A site that mixes aromatic and aliphatic side chains with charged ones poses a double problem: a binder must cover nonpolar surface while leaving the polar groups with partners or water. The target here, a nuclear transport factor 2 family protein, presents such a site to a 63-residue helical minibinder. All structures and outcomes below are computed, and no binding has been measured.

Target sequence: MFEQNSQDIQGVIENYFHGIFYGDTVKLASAFHPDCVLYGDINGEPYVKTLTAYLQGVKNRKSPSDLGETFSMQLIGIELLGNNAMVKLHVPMLGFNYYDLLSLTKINGKWLIVNKLFTNIPVVR

Starting binder: SEEERARREIRRMVRIAINLGMDPADARRLDAAEVRLAASTDGGERAELRKQIRELMGLLAFT

In silico complex, binder last:
Amino acid sequence: MFEQNSQDIQGVIENYFHGIFYGDTVKLASAFHPDCVLYGDINGEPYVKTLTAYLQGVKNRKSPSDLGETFSMQLIGIELLGNNAMVKLHVPMLGFNYYDLLSLTKINGKWLIVNKLFTNIPVVR
Amino acid sequence: SEEERARREIRRMVRIAINLGMDPADARRLDAAEVRLAASTDGGERAELRKQIRELMGLLAFT
């Protein structure tokens, strides 16, 4: 059960990474619960978005792939507790050094992201 | 200075937003707001300009 849940969660994270990197909003949406809310900050300024607004923002901007970036997103860790998980990601892209904390829950046998919390941690040298 | 560093970062983020393909009318408003913020010394005006910049940048996903 732990290995299967971990594999399933990693599959969701792969869809999340590729959705962001290629600007594939269908794949990106598939990773999320529709009621997900995004919280975080960009350089200290609060960021709060619904999933719908976030997906529209992804669709409306050039993707990391469009800009010729190298894919370097990484899964750092998974904390699995029953039907809930917290996932830590490193998501460098678009001139930012993002770290994501994702909360996932298992609903009807399917893992979905229910909250994205993120921050930019600038690289100093 | 801390304030000068903060202003440079806002300018950097505005340039990123424009390079990501922001609608030209929104990009003009964003650029104008950033220029005005750099010149403003009024706390109320600065707060309103930062709010406007945040809203315009929120039209695109940086994350």

The starting binder lays helix 1 against target I42, L94 and F96, while helix 3 reaches target E45 and K49. Its tail, residues 60 to 63, extends toward target Y54, Y98 and F118. Every swap is in the binder. Each mutant is built on the best design so far and compared with it, and only improvements are carried forward.

## Mutant 1: R12V/L20F

With R12V/L20F adopted, the target is predicted to be held far more weakly. Binder R12 originally hydrogen-bonds to the backbone of target G95, while binder L20 rests against target L94 and pairs its backbone with that of target K62. The mutant has no reliable placement, so the lost donor and the added bulk are both possible causes.

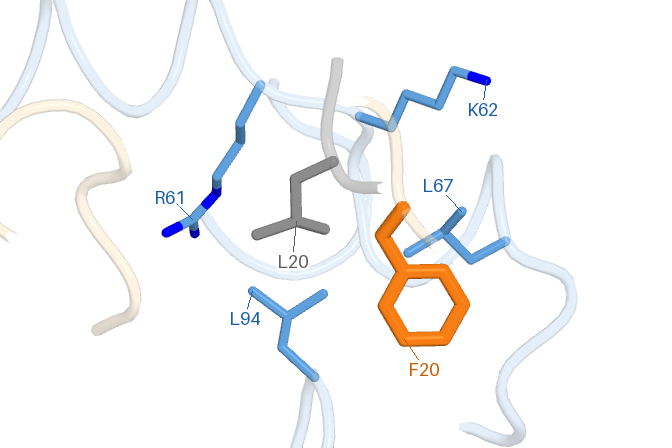
L20F near target R61, K62, L67 and L94, with the old side chain gray, the new one orange and target residues blue. Only one of the repeated predictions is pictured each time, with dashes for its possible hydrogen bonds; the text follows the consensus of the predictions, so the two can differ.

## Mutant 2: L20E/L60K

Following L20E/L60K, the target is expected to be bound much less well. The binder's leucines lie against target L94 (from position 20) and target N60 and R61 (from position 60). No dependable complex emerges, but a carboxylate beside leucine and a lysine beside arginine are plausible mismatches.

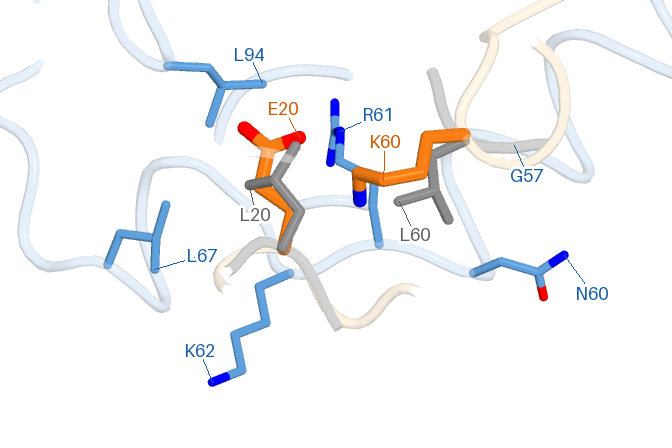
L20E/L60K laid onto the earlier pose, near target N60, R61, K62 and L94.

## Mutant 3: I10S/P24E

The I10S/P24E mutant is predicted to be better able to bind, and both swaps are kept. Neither position touches the target steadily before or after, yet the binder shifts. Its N19 takes over from its L20 as backbone partner of target K62 and meets target L67, while the binder's L60 backbone bonds to target Y47. Binder M13 leaves target I42 and F96. The effect seems indirect, perhaps through the seating of helices 1 and 2.

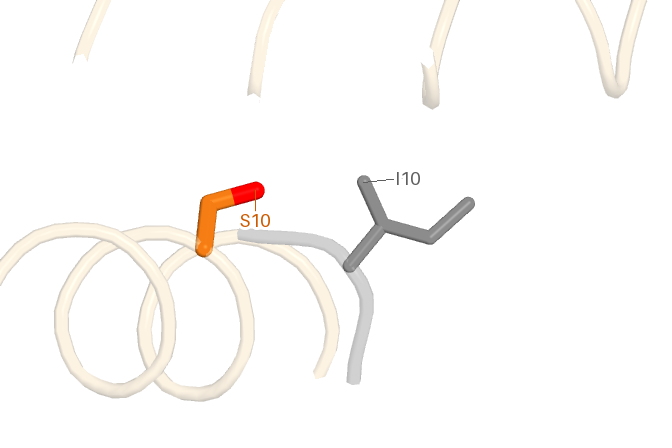
I10S, with the old binder laid onto the new pose and no target residue close enough to draw.

## Mutant 4: D23S/L60V

When D23S/L60V is applied, modelled binding weakens. Binder loop position 23 has no steady contact either way, but V60 loses the backbone bond to target Y47 and only grazes target K49. Despite new contacts elsewhere, the tail also gives up a bond to target R61 and packing against target Y54. Valine's branching close to the backbone may disturb the tail's shape.

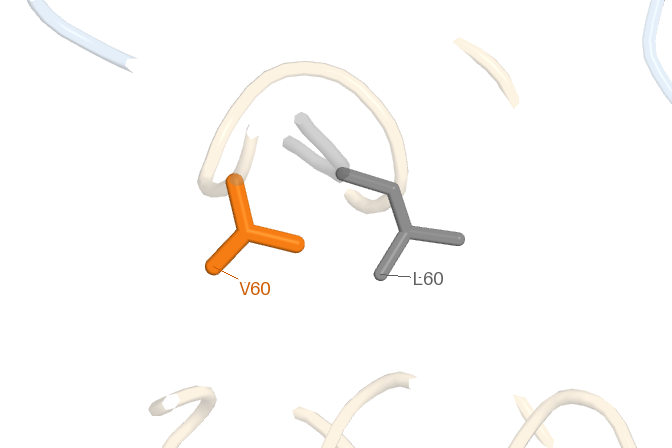
L60V, with no target residue close enough to draw.

## Mutant 5: A61L/F62L

For A61L/F62L, the forecast is a large loss in affinity. Binder A61 fits against target G57 and R61, and binder F62 sits among target I42, Y47 and F96. The mutant cannot be placed with confidence. Leucine may be too large for the first site, a poor substitute for a flat ring in the second, or both.

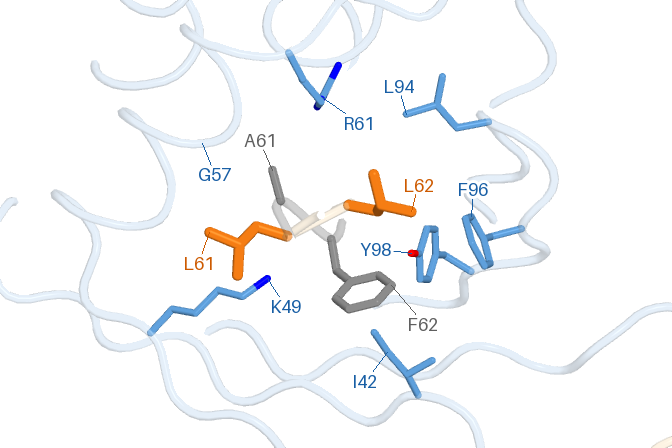
A61L/F62L among target I42, G57, R61, F96 and Y98.

## Mutant 6: M57I/T63L

Should M57I/T63L be adopted, a far weaker hold is predicted. Binder M57 covers target I42. The binder's terminal T63 nestles against target Y54, Y98, K116 and F118, with hydrogen bonds to the tyrosines and the lysine. The new arrangement is uncertain, though leucine lacks a hydroxyl for this partly polar pocket, and isoleucine has less reach than methionine.

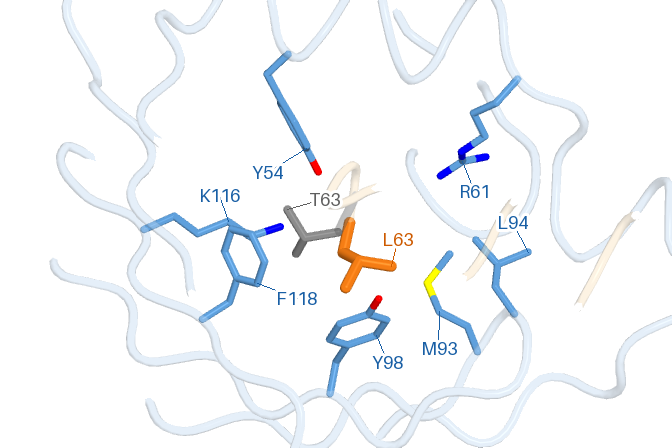
T63L among target Y54, Y98, K116 and F118.

## Mutant 7: G21L/A61D

After G21L/A61D, the target is expected to be bound far worse, and no trustworthy pose results. Binder G21, in a loop, only skims target N60 and R61, whereas binder A61 lies snugly against target G57 and R61. Aspartate might seem suited to a nearby arginine, but this result and mutant 5 both fit a shortage of room at position 61. Losing the flexible glycine could also matter.

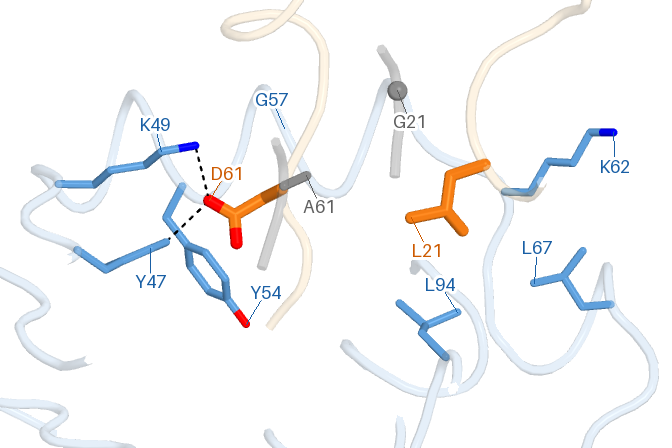
G21L/A61D near target Y54, G57, K62 and L67.

## Mutant 8: L20K/L60T

L20K/L60T is predicted to leave the binder much less able to bind. Binder L20 by now contacts target L94 and F96, and the binder's L60 backbone bonds to target Y47. Without a settled complex, the explanation is tentative: lysine brings charge to a nonpolar patch, and threonine branches as valine does.

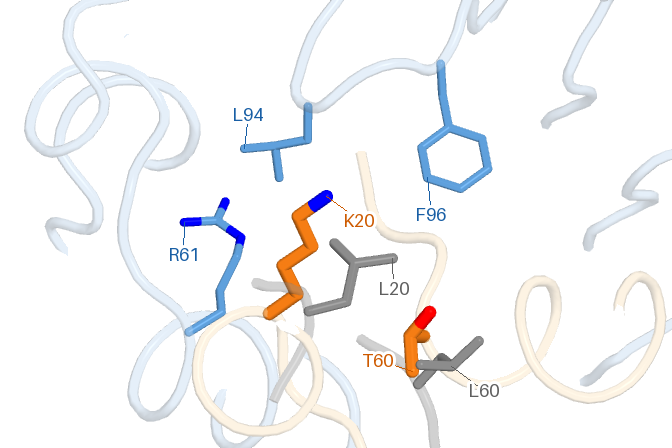
L20K/L60T near target R61, L94 and F96.

## Mutant 9: R12M/G58Q

When R12M/G58Q is applied, computed binding strengthens, and this becomes the best design so far. Binder position 12 gives up only a glancing contact with target G95. On helix 3, binder Q58 keeps the backbone bond to target K49 and adds a side-chain hydrogen bond to the backbone of target P46, although binder T63 loses its backbone bond to target K116. The new amide is a plausible contributor, but neither swap is tested alone.

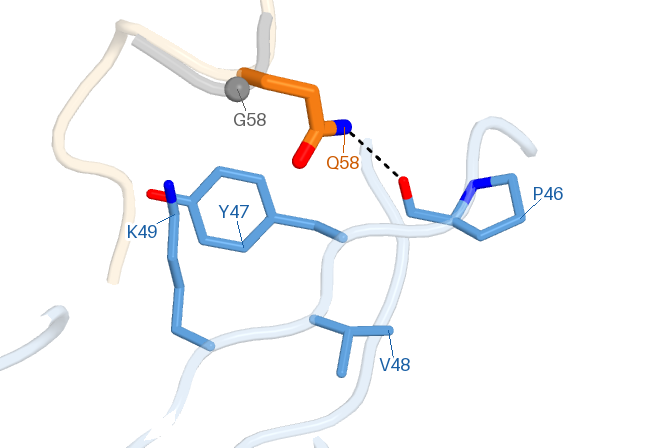
G58Q beside target P46, Y47, V48 and K49.

## Mutant 10: N19D/T63F

The prediction for N19D/T63F is a steep drop in affinity. Binder D19 adds a salt bridge to target K62, and binder F63 reaches target L38, Y47 and K49. However, the hydrogen bond to target K116 disappears, binder I16 and L20 leave target F96, and binder M57 leaves target I42. The large ring may win local contacts at the expense of the wider fit.

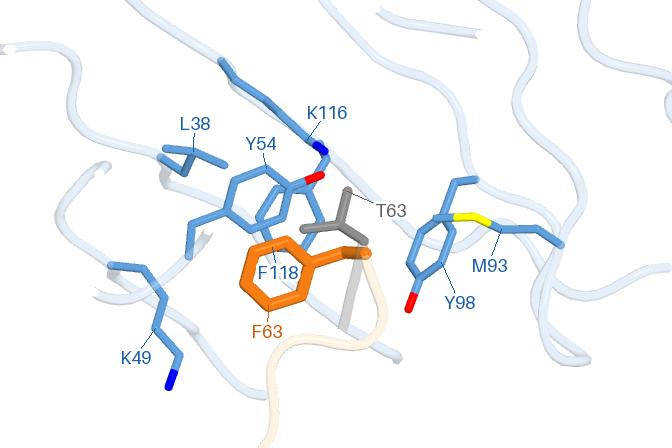
T63F among target L38, K49, Y54, Y98, K116 and F118.

## Mutant 11: R54H/F62Y

With R54H/F62Y, the target is predicted to be held about equally tightly, so the pair is not kept. Binder H54 gives up arginine's salt bridge to target E45. Binder Y62 stays against target I42, Y47 and F96, exchanging target Y98 for F118. Unless the effects cancel, the salt bridge seems dispensable and the extra hydroxyl tolerated.

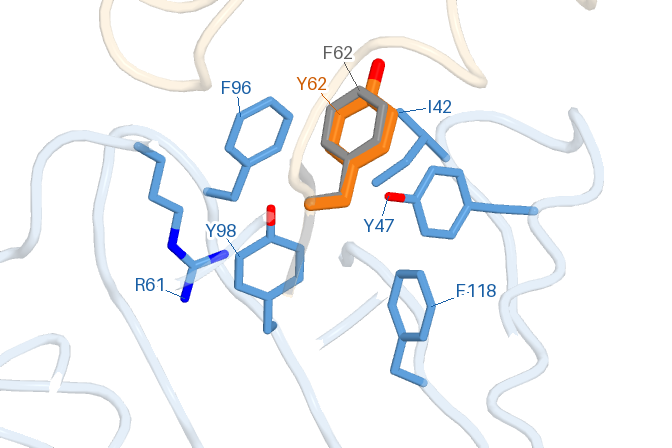
F62Y among target I42, Y47, F96, Y98 and F118.

## Mutant 12: R54A/L60F

Following R54A/L60F, the target is expected to be bound far worse than by the best design so far. Binder A54 loses target E45, while binder F60 retains the backbone bond to target Y47. Farther off, helix 1 loses packing against target K62, L94 and F96. Given mutant 11, this loosening is a likelier explanation than the missing salt bridge alone.

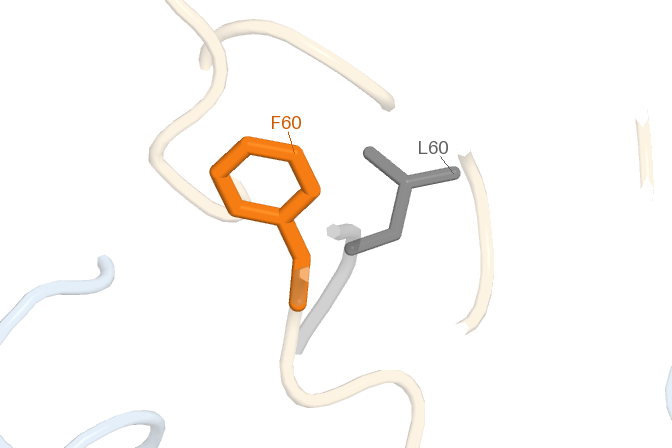
L60F, with no target residue near enough to show.

## Mutant 13: N19E/R54H

The N19E/R54H mutant is modelled as much less able to bind. Binder E19 loses the backbone pairing with target K62 and scarcely meets target L67, while binder H54 merely brushes target P46. The pose shifts, restoring binder M13's packing but breaking bonds to target P46 and Y47. Since R54H appears tolerated in mutant 11, suspicion falls on the longer, charged glutamate.

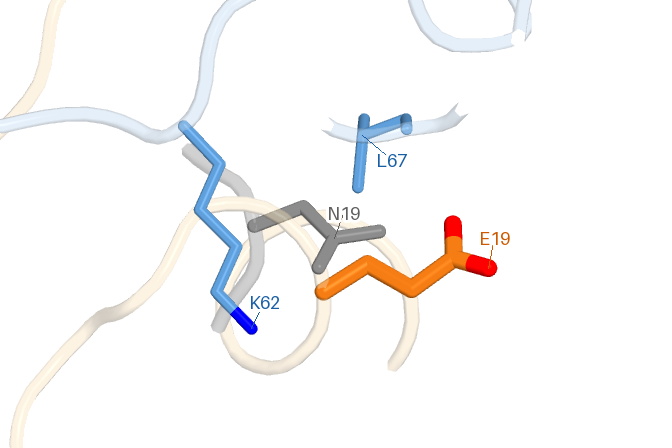
N19E beside target K62 and L67.

## Mutant 14: I16M/L20W

When I16M/L20W is applied, binding is expected to weaken sharply. Binder I16 and L20 share target F96, with the leucine also touching target L94. The mutant finds no convincing position. Tryptophan may overfill this patch, although a cost from the more flexible methionine cannot be excluded.

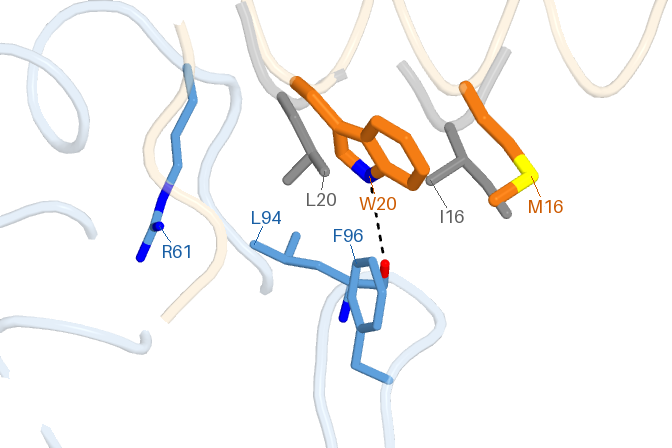
I16M/L20W near target R61, L94 and F96.

## Mutant 15: N19G/L20F

For N19G/L20F, the computed verdict is a large loss in affinity, with no well-defined complex. Glycine removes the binder side chain that lies along target K62 and L67, and may destabilize helix 1. Phenylalanine replaces the leucine facing target L94 and F96, and its second poor showing suggests that hydrophobicity alone is insufficient there.

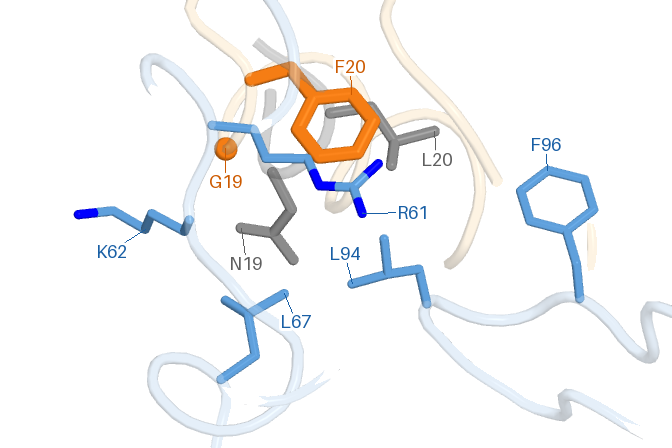
N19G/L20F near target K62, L67, L94 and F96.

## Mutant 16: M12R/A17Y

With M12R/A17Y adopted, the target is predicted to be held more tightly, and both swaps are carried forward. The restored binder R12 lies near the like charge of target R125, and binder Y17 has no steady target contact. Binder I16 gains packing against target G95, perhaps through a small adjustment of helix 1, but the contacts do not clearly explain the gain.

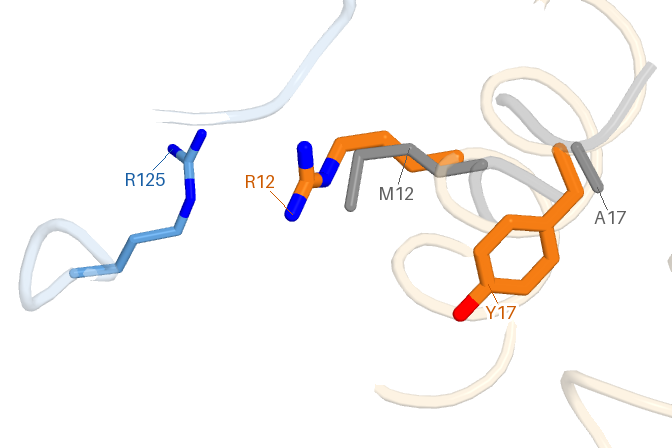
M12R/A17Y with target R125.

## Mutant 17: N19M/R50E

After N19M/R50E, the target is expected to be bound much more poorly. Binder M19 keeps asparagine's contacts and adds target L94, while binder E50 loses a faint contact with target E45 and binder I16 leaves target G95. These small changes hardly account for the drop, though placing an acid near target E45 may be unfavorable.

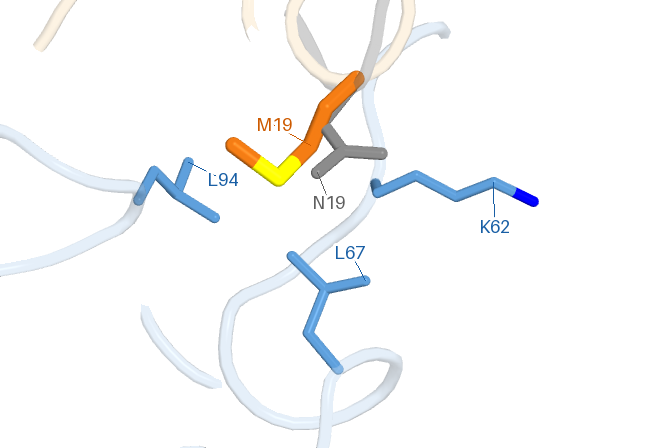
N19M beside target K62, L67 and L94.

## Mutant 18: I16R/G21E

I16R/G21E is predicted to leave the binder far less able to bind. Binder I16 rests on target G95 and F96, and binder G21 just reaches target R61. No reliable pose remains to inspect. Arginine may suit the nonpolar contact poorly, and glutamate may strain a turn that favors glycine.

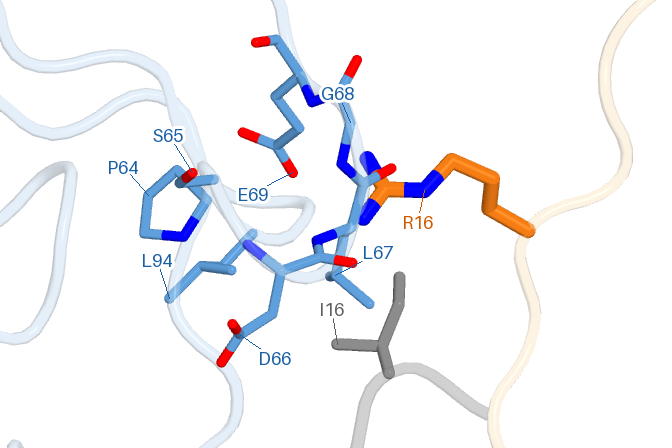
I16R laid onto the earlier pose, near target D66, L67, E69 and L94.

## Mutant 19: L60F/F62L

When L60F/F62L is applied, modelled binding weakens greatly. Binder F60 preserves the backbone bond to target Y47. Binder L62 still meets target I42 and Y47 but loses target F96, Y98 and F118, along with the bond to target R61. Binder Q58 also releases target P46. Leucine appears to underfill the aromatic pocket, although L60F, also present in mutant 12, may share the blame.

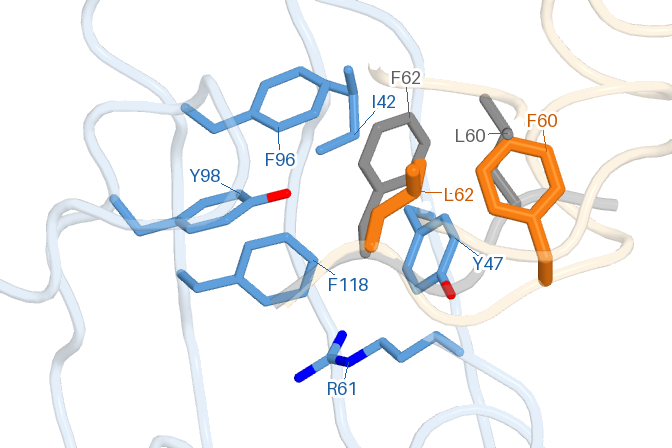
L60F/F62L with target I42, Y47, F96, Y98 and F118.

## What the site favors

The best design overall is mutant 16, which differs from the start by I10S/A17Y/P24E/G58Q and is predicted to bind far better, with a confidently modelled interface.

Final binder: SEEERARRESRRMVRIYINLGMDEADARRLDAAEVRLAASTDGGERAELRKQIRELMQLLAFT

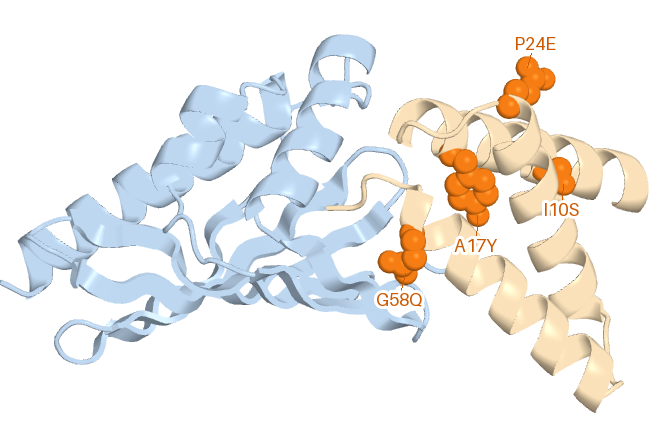
The final complex, with the target pale blue, the binder pale orange and side chains that differ from the start as orange spheres.

The predictions favor a binder tail with a small residue at 61, an aromatic ring at 62 (phenylalanine, or apparently tyrosine) and threonine at 63, where packing combines with hydrogen bonds to target Y54, Y98 and K116. Leucine is preferred at binder position 60, even though its contact runs through the backbone.

On binder helix 1, they favor aliphatic I16 and L20 over target L94, G95 and F96, with asparagine at 19 beside target K62 and L67. On helix 3, binder M57 covers target I42 and binder Q58 bonds to the target backbone, while the salt bridge from binder R54 looks optional. Positions without steady target contact also deserve attention, since swaps there accompany predicted gains.

Because the swaps come in pairs, these preferences remain inferences. Within that limit, the predictions argue against charge or large rings at binder position 20, charge at 16 or 19, extra bulk at 61, loss of the ring at 62, and large nonpolar side chains at 63.